The target is the ribonuclease P protein component from Actinomycetota.

Target sequence: MIDRCTLKSDFASISQGKRLNGRILWMMFAPDPNISNPRFAFAFNRKIGNAVYRNLLRRRVKSCLNDENMNIRTGRYLIGSRRNARSITYSQICDDMSLLLARAENV

Starting antibody Fv, numbered sequentially along each chain: VH: EVQLLESGPGLVKPSQTLSLTCTVSGGSVSSSDYLWSWIRQHPGKGLEWIGYIDHDGSTDYNPSLKSRVAMSVDTSKNQFSLTLSSVTAADTAVYYCARDRQTPQPDTIWGQGTLVTVSS VL: DIQMTQSPSSLSASVGDRVTIACRASQSVYGMLNWYQQKPGKAPKLLIYAASILQSGVPSRFSGSGSGTDFTLTISSVRPEDFATYFCQQDTPPTSTFGQGTKVDIK

Predicted structure:
């Protein structure tokens, strides 16, 4: 079960979190063992592509996160893209998310 | 104590490549805790971020400079470097290297800066 | 791509005055905003990170506030050593941008 970041306190925590880089994605992570579910927000801006592409990328990342093999530490996450990645496959995005989540365990 | 020191030529001719090196002492460029950055300041003006490089050599650059910028890391010499190609007088600036921490308590360290003049 | 606009560009103040400097981002920076002080001939010095957190060793007369796109640096009672140029910086991945600076001069 994953929730959305919606509160000012969610983003205040994220701003003090750790920056983690994947090959395609970047992630801010702020651990919090006191919340019930991981909370996510997305920072896909116009520089990475048009609205159709940004929505596709958001949906793909959400789909990766719903994979029961993903270990998601409780806390607050902000996910963005390092580059325009129109040629990148769903599998490559999920591999990158898995790498980032594994790095989050070491924070 | 961690210290950063910029080195390179102070004068570069137009159309040539500007090359600078930052030498890190008291710490390691191989640390996964930090980003290694270049920032410049034009005479009498504000600060312009150029880019950063991590311990694995992964980079992000200022979009306005991206076509002309390259950065690298040399772990054997504990250095990271900047090249800026096809320079013009507009590239005259004080160039700073910096270490930025990727954790909740940033431990940002700046070098003293080095003036690079682009002139015939 | 994220533009940071500071206001004013310069101001004059007397010792003891309250000084405020504004910084506006062209899009949300999620509280990932830093304030720097720079004196002539010196590298910038970090004052505030994560919008509101004082760096170690920075006097409590400095404070930061704001979130999203609108941020403020306040000096509650200006001291002689505070006459300098101040920069805001956003560091939302993957890039970073500085504001153009605000020069604070003695009146």
């Amino acid at each position: 079960m994953i929730d959305r970041c919606t509160l000012k306190s969610d983003f205040a925590s994220i701003s003090q979190g750790k920056r983690l880089n994947g090959r395609i994605l970047w992630m801010m992570f702020a651990p919090d063992p006191n919340i019930s579910n991981p909370r996510f927000a997305f920072a896909f801006n116009r520089k990475i592509g048009n609205a159709v592409y940004r929505n596709l990328l958001r949906r793909r990342v959400k789909s990766c996160l719903n994979d029961e093999n993903m270990n998601i530490r409780t806390g607050r996450y902000l996910i963005g893209s390092r580059r325009n990645a129109r040629s990148i496959t769903y599998s490559q995005i999920c591999d990158d998310m898995s790498l980032l989540l594994a790095r989050a365990e070491n924070v | 104590e961690v210290q950063l020191l910029e080195s390179g030529p102070g004068l570069v001719k137009p159309s040539q490549t500007l090359s600078l090196t930052c030498t890190v002492s008291g710490g390691s460029v191989s640390s996964s805790d930090y980003l290694w950055s270049w920032i410049r300041q034009h005479p009498g003006k504000g600060l312009e971020w150029i880019g950063y490089i991590d311990h694995d050599g992964s980079t992000d650059y200022n979009p306005s400079l991206k076509s002309r910028v390259a950065m690298s890391v040399d772990t054997s010499k504990n250095q990271f470097s900047l090249t800026l190609s096809s320079v013009t007088a507009a590239d005259t600036a004080v160039y700073y290297c910096a270490r930025d921490r990727q954790t909740p308590q940033p431990d940002t360290i700046w070098g003293q800066g080095t003036l690079v003049t682009v002139s015939s | 791509d994220i533009q940071m606009t500071q206001s004013p560009s310069s101001l004059s103040a007397s010792v003891g005055d309250r000084v405020t400097i504004a910084c506006r981002a062209s899009q949300s920076v999620y509280g990932m905003l830093n304030w720097y002080q720079q004196k002539p001939g010196k590298a910038p010095k970090l004052l505030i990170y994560a919008a509101s957190i004082l760096q170690s060793g920075v006097p409590s007369r400095f404070s930061g506030s704001g979130s999203g796109t609108d941020f403020t640096l306040t000096i509650s009672s200006v001291r002689p050593e505070d006459f300098a140029t101040y920069f805001c910086q956003q560091d939302t991945p993957p890039t970073s941008t500085f504001g153009q600076g605000t020069k604070v001069d003695i009146k």

Every structure and effect on binding described here is a computed prediction, not a measurement.

Q: What does heavy p.Asp54Lys do to the starting design, our first template?

A: Predicted binding is greatly reduced. Heavy Asp54, in CDR-H2, only grazes target Asn21, yet with lysine the antibody cannot be placed reliably. A positive charge may be unwelcome so near target Arg19.

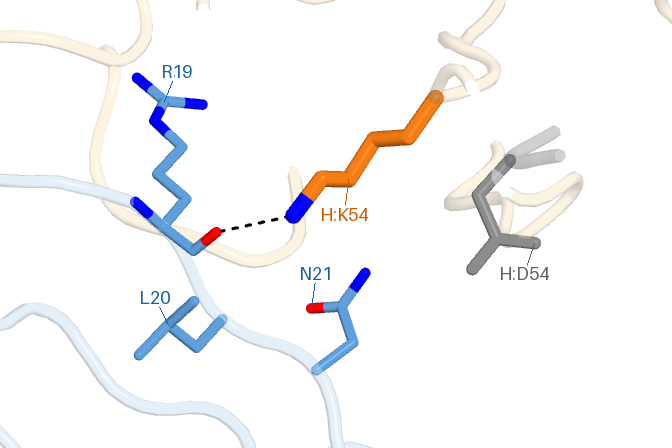
Heavy p.Asp54Lys, with the old side chain in gray, the new one in orange, and target Arg19, Leu20 and Asn21 in blue. These views use one predicted model apiece and draw its polar contacts as dashes; a bond that most other predictions lack is treated as absent in the text.

Q: How does heavy p.Asp56Glu + light p.Asp91Val fare?

A: It brings a predicted gain and becomes the template. In CDR-H2, heavy Asp56 hardly reaches target Arg103, whereas glutamate, one carbon longer, forms a salt bridge with it. Light position 91, in CDR-L3, gives up a faint contact with target Arg19, and heavy Tyr52 gains a hydrogen bond to target Asn21. The bridge is a plausible cause, but neither replacement is tested alone.

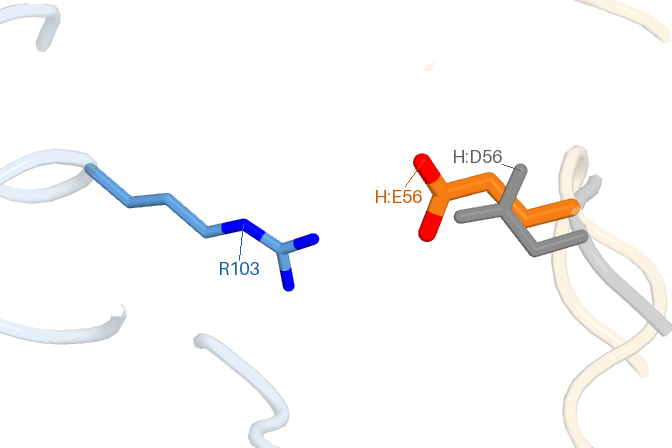
Heavy p.Asp56Glu beside target Arg103.

Q: What about heavy p.Glu56Asp + heavy p.Asp60Asn + heavy p.Thr103Ile + light p.Pro93Leu?

A: The predicted loss is large, and no dependable complex emerges. In the template, heavy Glu56 and Asp60 form salt bridges with target Arg103 and Arg82 respectively, heavy Thr103 skims target Gly17 and Lys18, and light Pro93 rests against target Arg19, Trp26 and Met28. Shortening one acid, neutralizing another and removing the proline ring could all contribute.

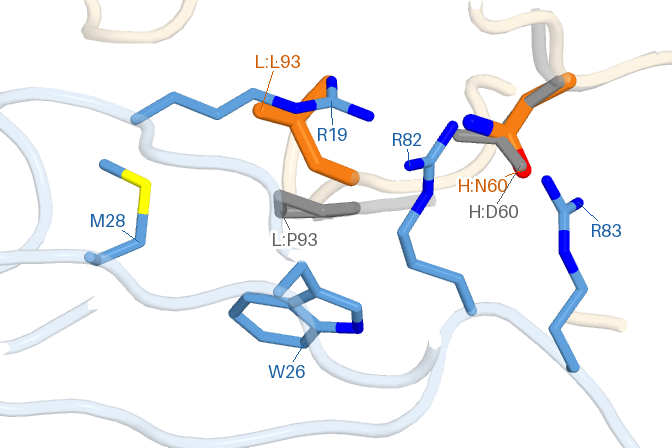
Light p.Pro93Leu and heavy p.Asp60Asn, laid onto the template's pose, with target Arg19, Trp26, Met28 and Arg82.

Q: What follows from heavy p.Ser58Lys + light p.Tyr30Leu + light p.Pro93Trp + light p.Pro94His?

A: This variant is predicted to be very harmful, and its placement is uncertain. The template's light Pro93 and Pro94, in CDR-L3, both lie against target Trp26, where larger rings may not fit. Heavy Ser58 hydrogen-bonds to target Arg82, which lysine could repel, and leucine removes the aromatic ring of light Tyr30.

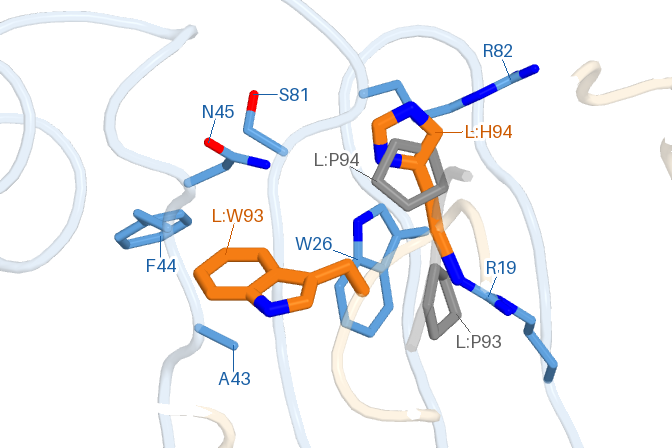
Light p.Pro93Trp and light p.Pro94His near target Arg19, Trp26 and Arg82.

Q: How does light p.Tyr30Ala + light p.Gly31Arg compare with the template?

A: Predicted binding is sharply reduced, with no trustworthy binding mode. In CDR-L1, light Tyr30 covers a hydrophobic patch of target Phe11, Ala43 and Leu78, while light Gly31 just reaches target Ser15. Alanine is probably too small to cover the patch, and arginine may crowd the loop.

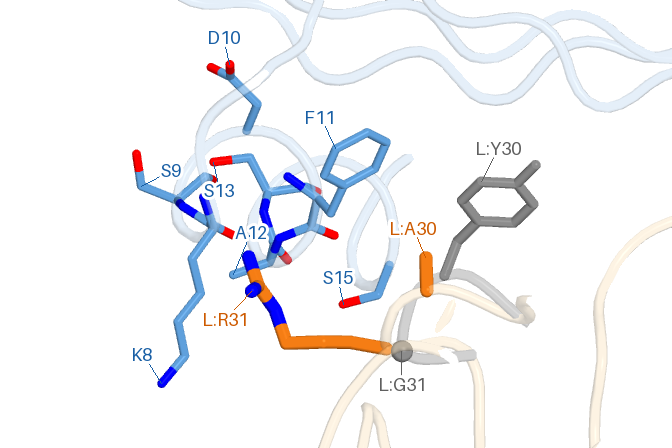
Light p.Tyr30Ala and light p.Gly31Arg, laid onto the template's pose, with target Lys8, Phe11 and Ser15.

Q: And heavy p.Leu35Met + heavy p.Thr59Arg + light p.Tyr30Trp + light p.Pro93Lys?

A: A large predicted loss results, and the new contacts cannot be established. In the template, heavy Leu35 and light Pro93 press against target Arg19, and the backbone of heavy Thr59 hydrogen-bonds to target Arg82. New positive charges beside those arginines may be repelled, and tryptophan may be too bulky for light position 30.

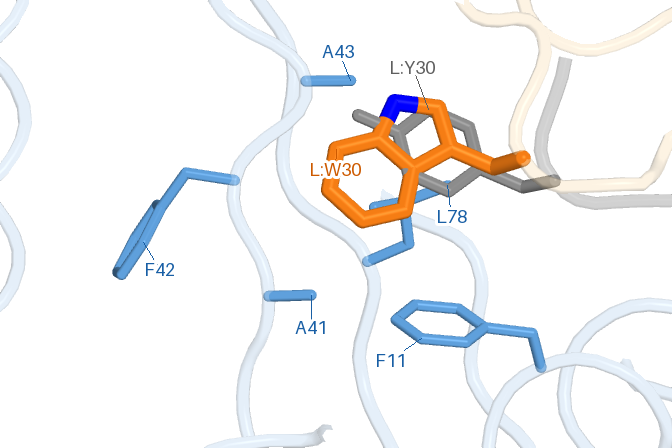
Light p.Tyr30Trp with target Phe11, Ala43 and Leu78.

Q: What is the effect of light p.Tyr30His + light p.Pro93Asn?

A: The pair is predicted to be strongly harmful, leaving the antibody without a convincing position. Both original residues meet largely nonpolar surfaces, around target Phe11 and Trp26 respectively, which more polar side chains probably suit less well.

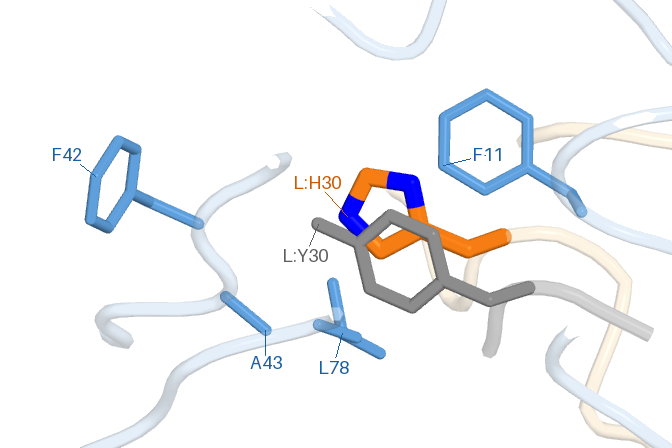
Light p.Tyr30His near target Phe11, Phe42, Ala43 and Leu78.

Q: What comes of heavy p.Tyr52Ser + heavy p.Thr59Ser + heavy p.Asp60Ser + heavy p.Arg101Phe?

A: Predicted binding is much reduced. Heavy Ser52 loses the tyrosine's packing against target Arg19 and its hydrogen bonds to target Arg19 and Asn21. Heavy Ser60 trades the salt bridge with target Arg82 for a glancing contact. These losses seem the likeliest causes, since heavy position 59 keeps its backbone hydrogen bond and heavy position 101 has no lasting target contact either way.

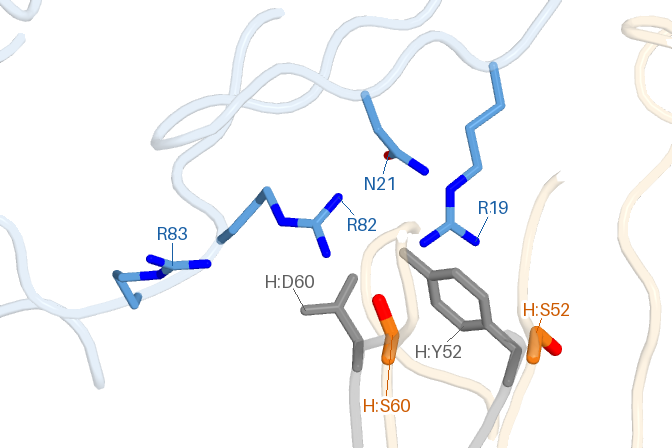
Heavy p.Tyr52Ser and heavy p.Asp60Ser with target Arg19, Asn21 and Arg82.

Q: How does heavy p.Gln102Asn + heavy p.Pro104Ala + heavy p.Pro106Lys + light p.Ile53Lys fare?

A: Predicted binding is improved, and all four replacements enter the template. In CDR-H3, heavy Gln102 only brushes target Lys18 and Arg19, but the shorter asparagine packs against the former and makes a backbone-to-backbone hydrogen bond with the latter. Heavy Ala104 settles against target Gln16, which the proline scarcely meets. Heavy position 106 still has no stable target contact, and light position 53 stays against target Gln16. Removing the prolines may let the loop lie closer to the target's strand, though no single replacement can be credited.

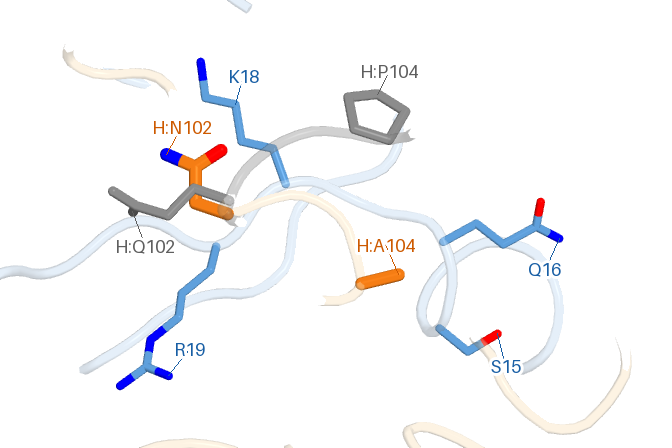
Heavy p.Gln102Asn and heavy p.Pro104Ala with target Gln16, Lys18 and Arg19.

Q: What about heavy p.Thr103His + light p.Tyr30Ile + light p.Pro93Ile + light p.Pro94Gln?

A: This is a large predicted loss, with no reliable docking. Heavy Thr103 has only marginal contacts in the template, so suspicion falls on the light chain. Isoleucine is hydrophobic, but may not reproduce the fit of tyrosine on target Phe11 or proline on target Trp26, and glutamine may loosen CDR-L3.

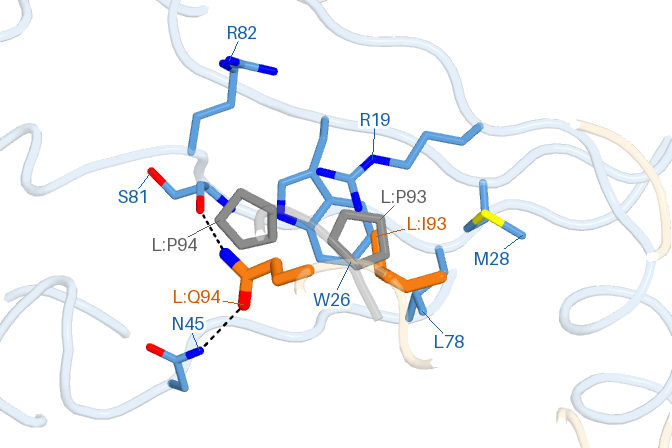
Light p.Pro93Ile and light p.Pro94Gln near target Arg19, Trp26, Met28 and Arg82.

Q: What does heavy p.Thr59Gln do?

A: Predicted binding is essentially unchanged, and the template keeps threonine. Both residues hydrogen-bond to target Arg82 through the backbone, which may explain why this side-chain exchange matters little.

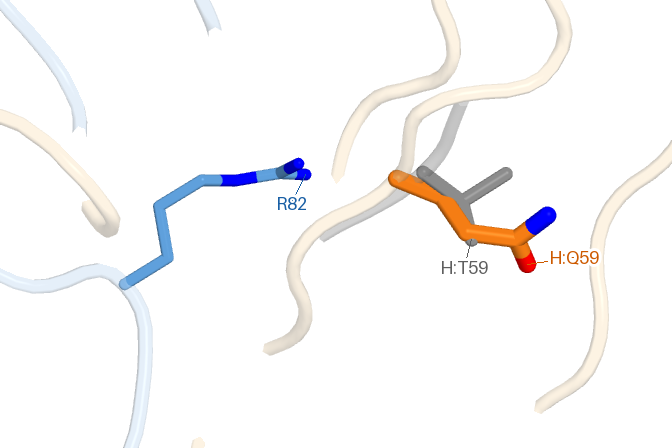
Heavy p.Thr59Gln beside target Arg82.

Q: And light p.Ala50Ser?

A: It is predicted to be harmless but offers no clear gain, and is not carried forward. In CDR-L2, alanine leans on target Ser15, while serine hydrogen-bonds to that residue's backbone. The new bond may only repay the cost of taking a hydroxyl out of water.

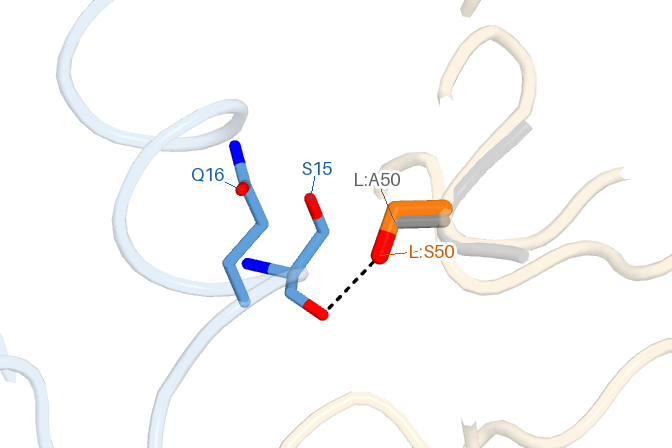
Light p.Ala50Ser with target Ser15 and Gln16.

Q: What follows from heavy p.Ser32Tyr + heavy p.Thr59Ser?

A: Predicted binding stays about level, so the template stands. Heavy position 32, in CDR-H1, loses a slight contact with target Lys18, and heavy Ser59 now only grazes target Arg82, without the backbone hydrogen bond. Neither interaction appears essential here.

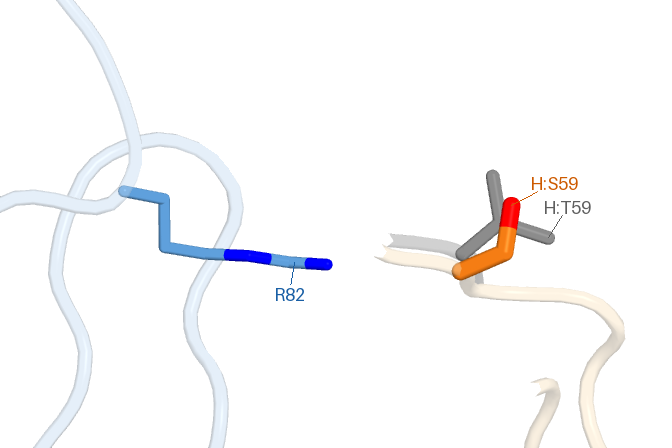
Heavy p.Thr59Ser beside target Arg82.

Q: What is the effect of heavy p.Asp100Leu?

A: The replacement is predicted to be helpful and joins the template. Neither residue at this CDR-H3 position holds a contact with the target. Elsewhere, hydrogen bonds appear from heavy Asp54 to target Asn21 and from heavy Gln105 to target Arg19. Meanwhile heavy Tyr52 loses its hydrogen bonds to both target residues, and heavy Asp60 loses a salt bridge with target Arg19. The effect may be indirect, as the contacts do not clearly explain it.

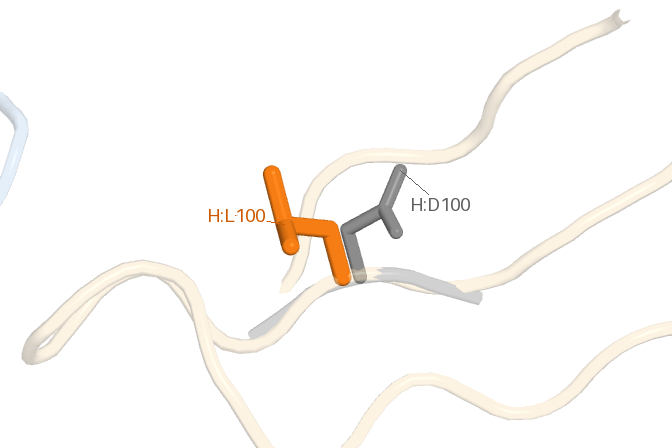
Heavy p.Asp100Leu, with no target residue near enough to draw.

Q: How does heavy p.Asp60Met compare with the template?

A: Predicted binding is greatly reduced. The salt bridge with target Arg82 gives way to faint contacts with target Asn21, Trp26 and Arg82. Heavy Leu35 and Tyr52 also stop packing against target Arg19, and heavy Asp54 loses its bond to target Asn21. New contacts from heavy Ser32 to target Lys18 and heavy Asn102 to target Arg19 do not compensate. The acid probably helps anchor CDR-H2.

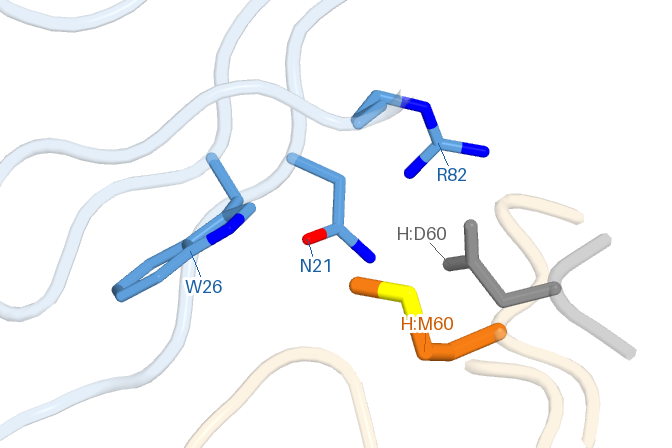
Heavy p.Asp60Met with target Asn21, Trp26 and Arg82.

Q: What comes of heavy p.Asp54Gln + heavy p.Glu56Asp + light p.Lys53Tyr + light p.Pro93Val?

A: The variant suffers a large predicted loss. Heavy Gln54 loses the hydrogen bond to target Asn21, and heavy Asp56 the salt bridge with target Arg103. Light Val93 still meets target Arg19 and Trp26 but no longer packs against target Met28. Hydrogen bonds from heavy Ser58 to target Arg82 and heavy Gln105 to target Arg19 also disappear. Together these losses seem to outweigh new hydrogen bonds from light Tyr53 to target Gln16 and heavy Asp60 to target Asn21.

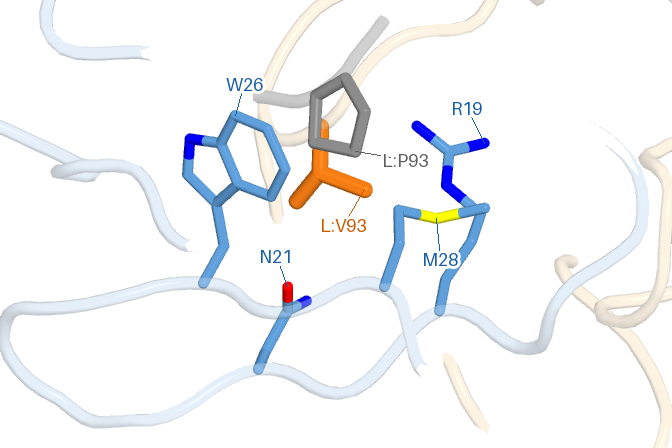
Light p.Pro93Val with target Arg19, Asn21, Trp26 and Met28.

The best design overall carries heavy p.Asp56Glu + heavy p.Asp100Leu + heavy p.Gln102Asn + heavy p.Pro104Ala + heavy p.Pro106Lys + light p.Ile53Lys + light p.Asp91Val. Its predicted binding is greatly improved over the start, and its interface is modelled with confidence.

Final sequence: VH: EVQLLESGPGLVKPSQTLSLTCTVSGGSVSSSDYLWSWIRQHPGKGLEWIGYIDHEGSTDYNPSLKSRVAMSVDTSKNQFSLTLSSVTAADTAVYYCARLRNTAQKDTIWGQGTLVTVSS VL: DIQMTQSPSSLSASVGDRVTIACRASQSVYGMLNWYQQKPGKAPKLLIYAASKLQSGVPSRFSGSGSGTDFTLTISSVRPEDFATYFCQQVTPPTSTFGQGTKVDIK

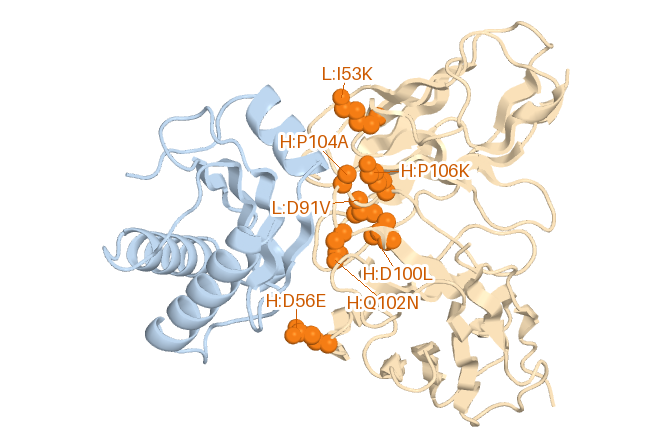
The whole final complex, with the target in pale blue, the antibody in pale orange and side chains that differ from the start as orange spheres.

Against this target, the predictions favor an acidic CDR-H2. The clearest evidence is for aspartate at heavy position 60, facing target Arg82, and at heavy position 54, facing target Asn21, since a lone replacement at either causes a large predicted loss. At heavy position 56, glutamate bridges to target Arg103 where aspartate falls short. Nearby, heavy Asp33 pairs with target Lys18, while heavy Leu35 and Tyr52 give target Arg19 nonpolar and aromatic surfaces to lie against.

In CDR-H3, they favor leucine at heavy position 100 and, as part of a group of replacements, compact heavy Asn102 and Ala104, whose backbones pair with those of target Arg19 and Gly17. In the light chain, they favor keeping Tyr30 on the hydrophobic patch around target Phe11, and light Pro93 and Pro94 against target Trp26. Every variant altering these three shows a large predicted loss, although none is replaced alone. Heavy Gln59 and light Ser50 are tolerated without evident benefit. The predictions argue against adding positive charge to CDR-H2, removing its acids, or disturbing the light chain's tyrosine and paired prolines.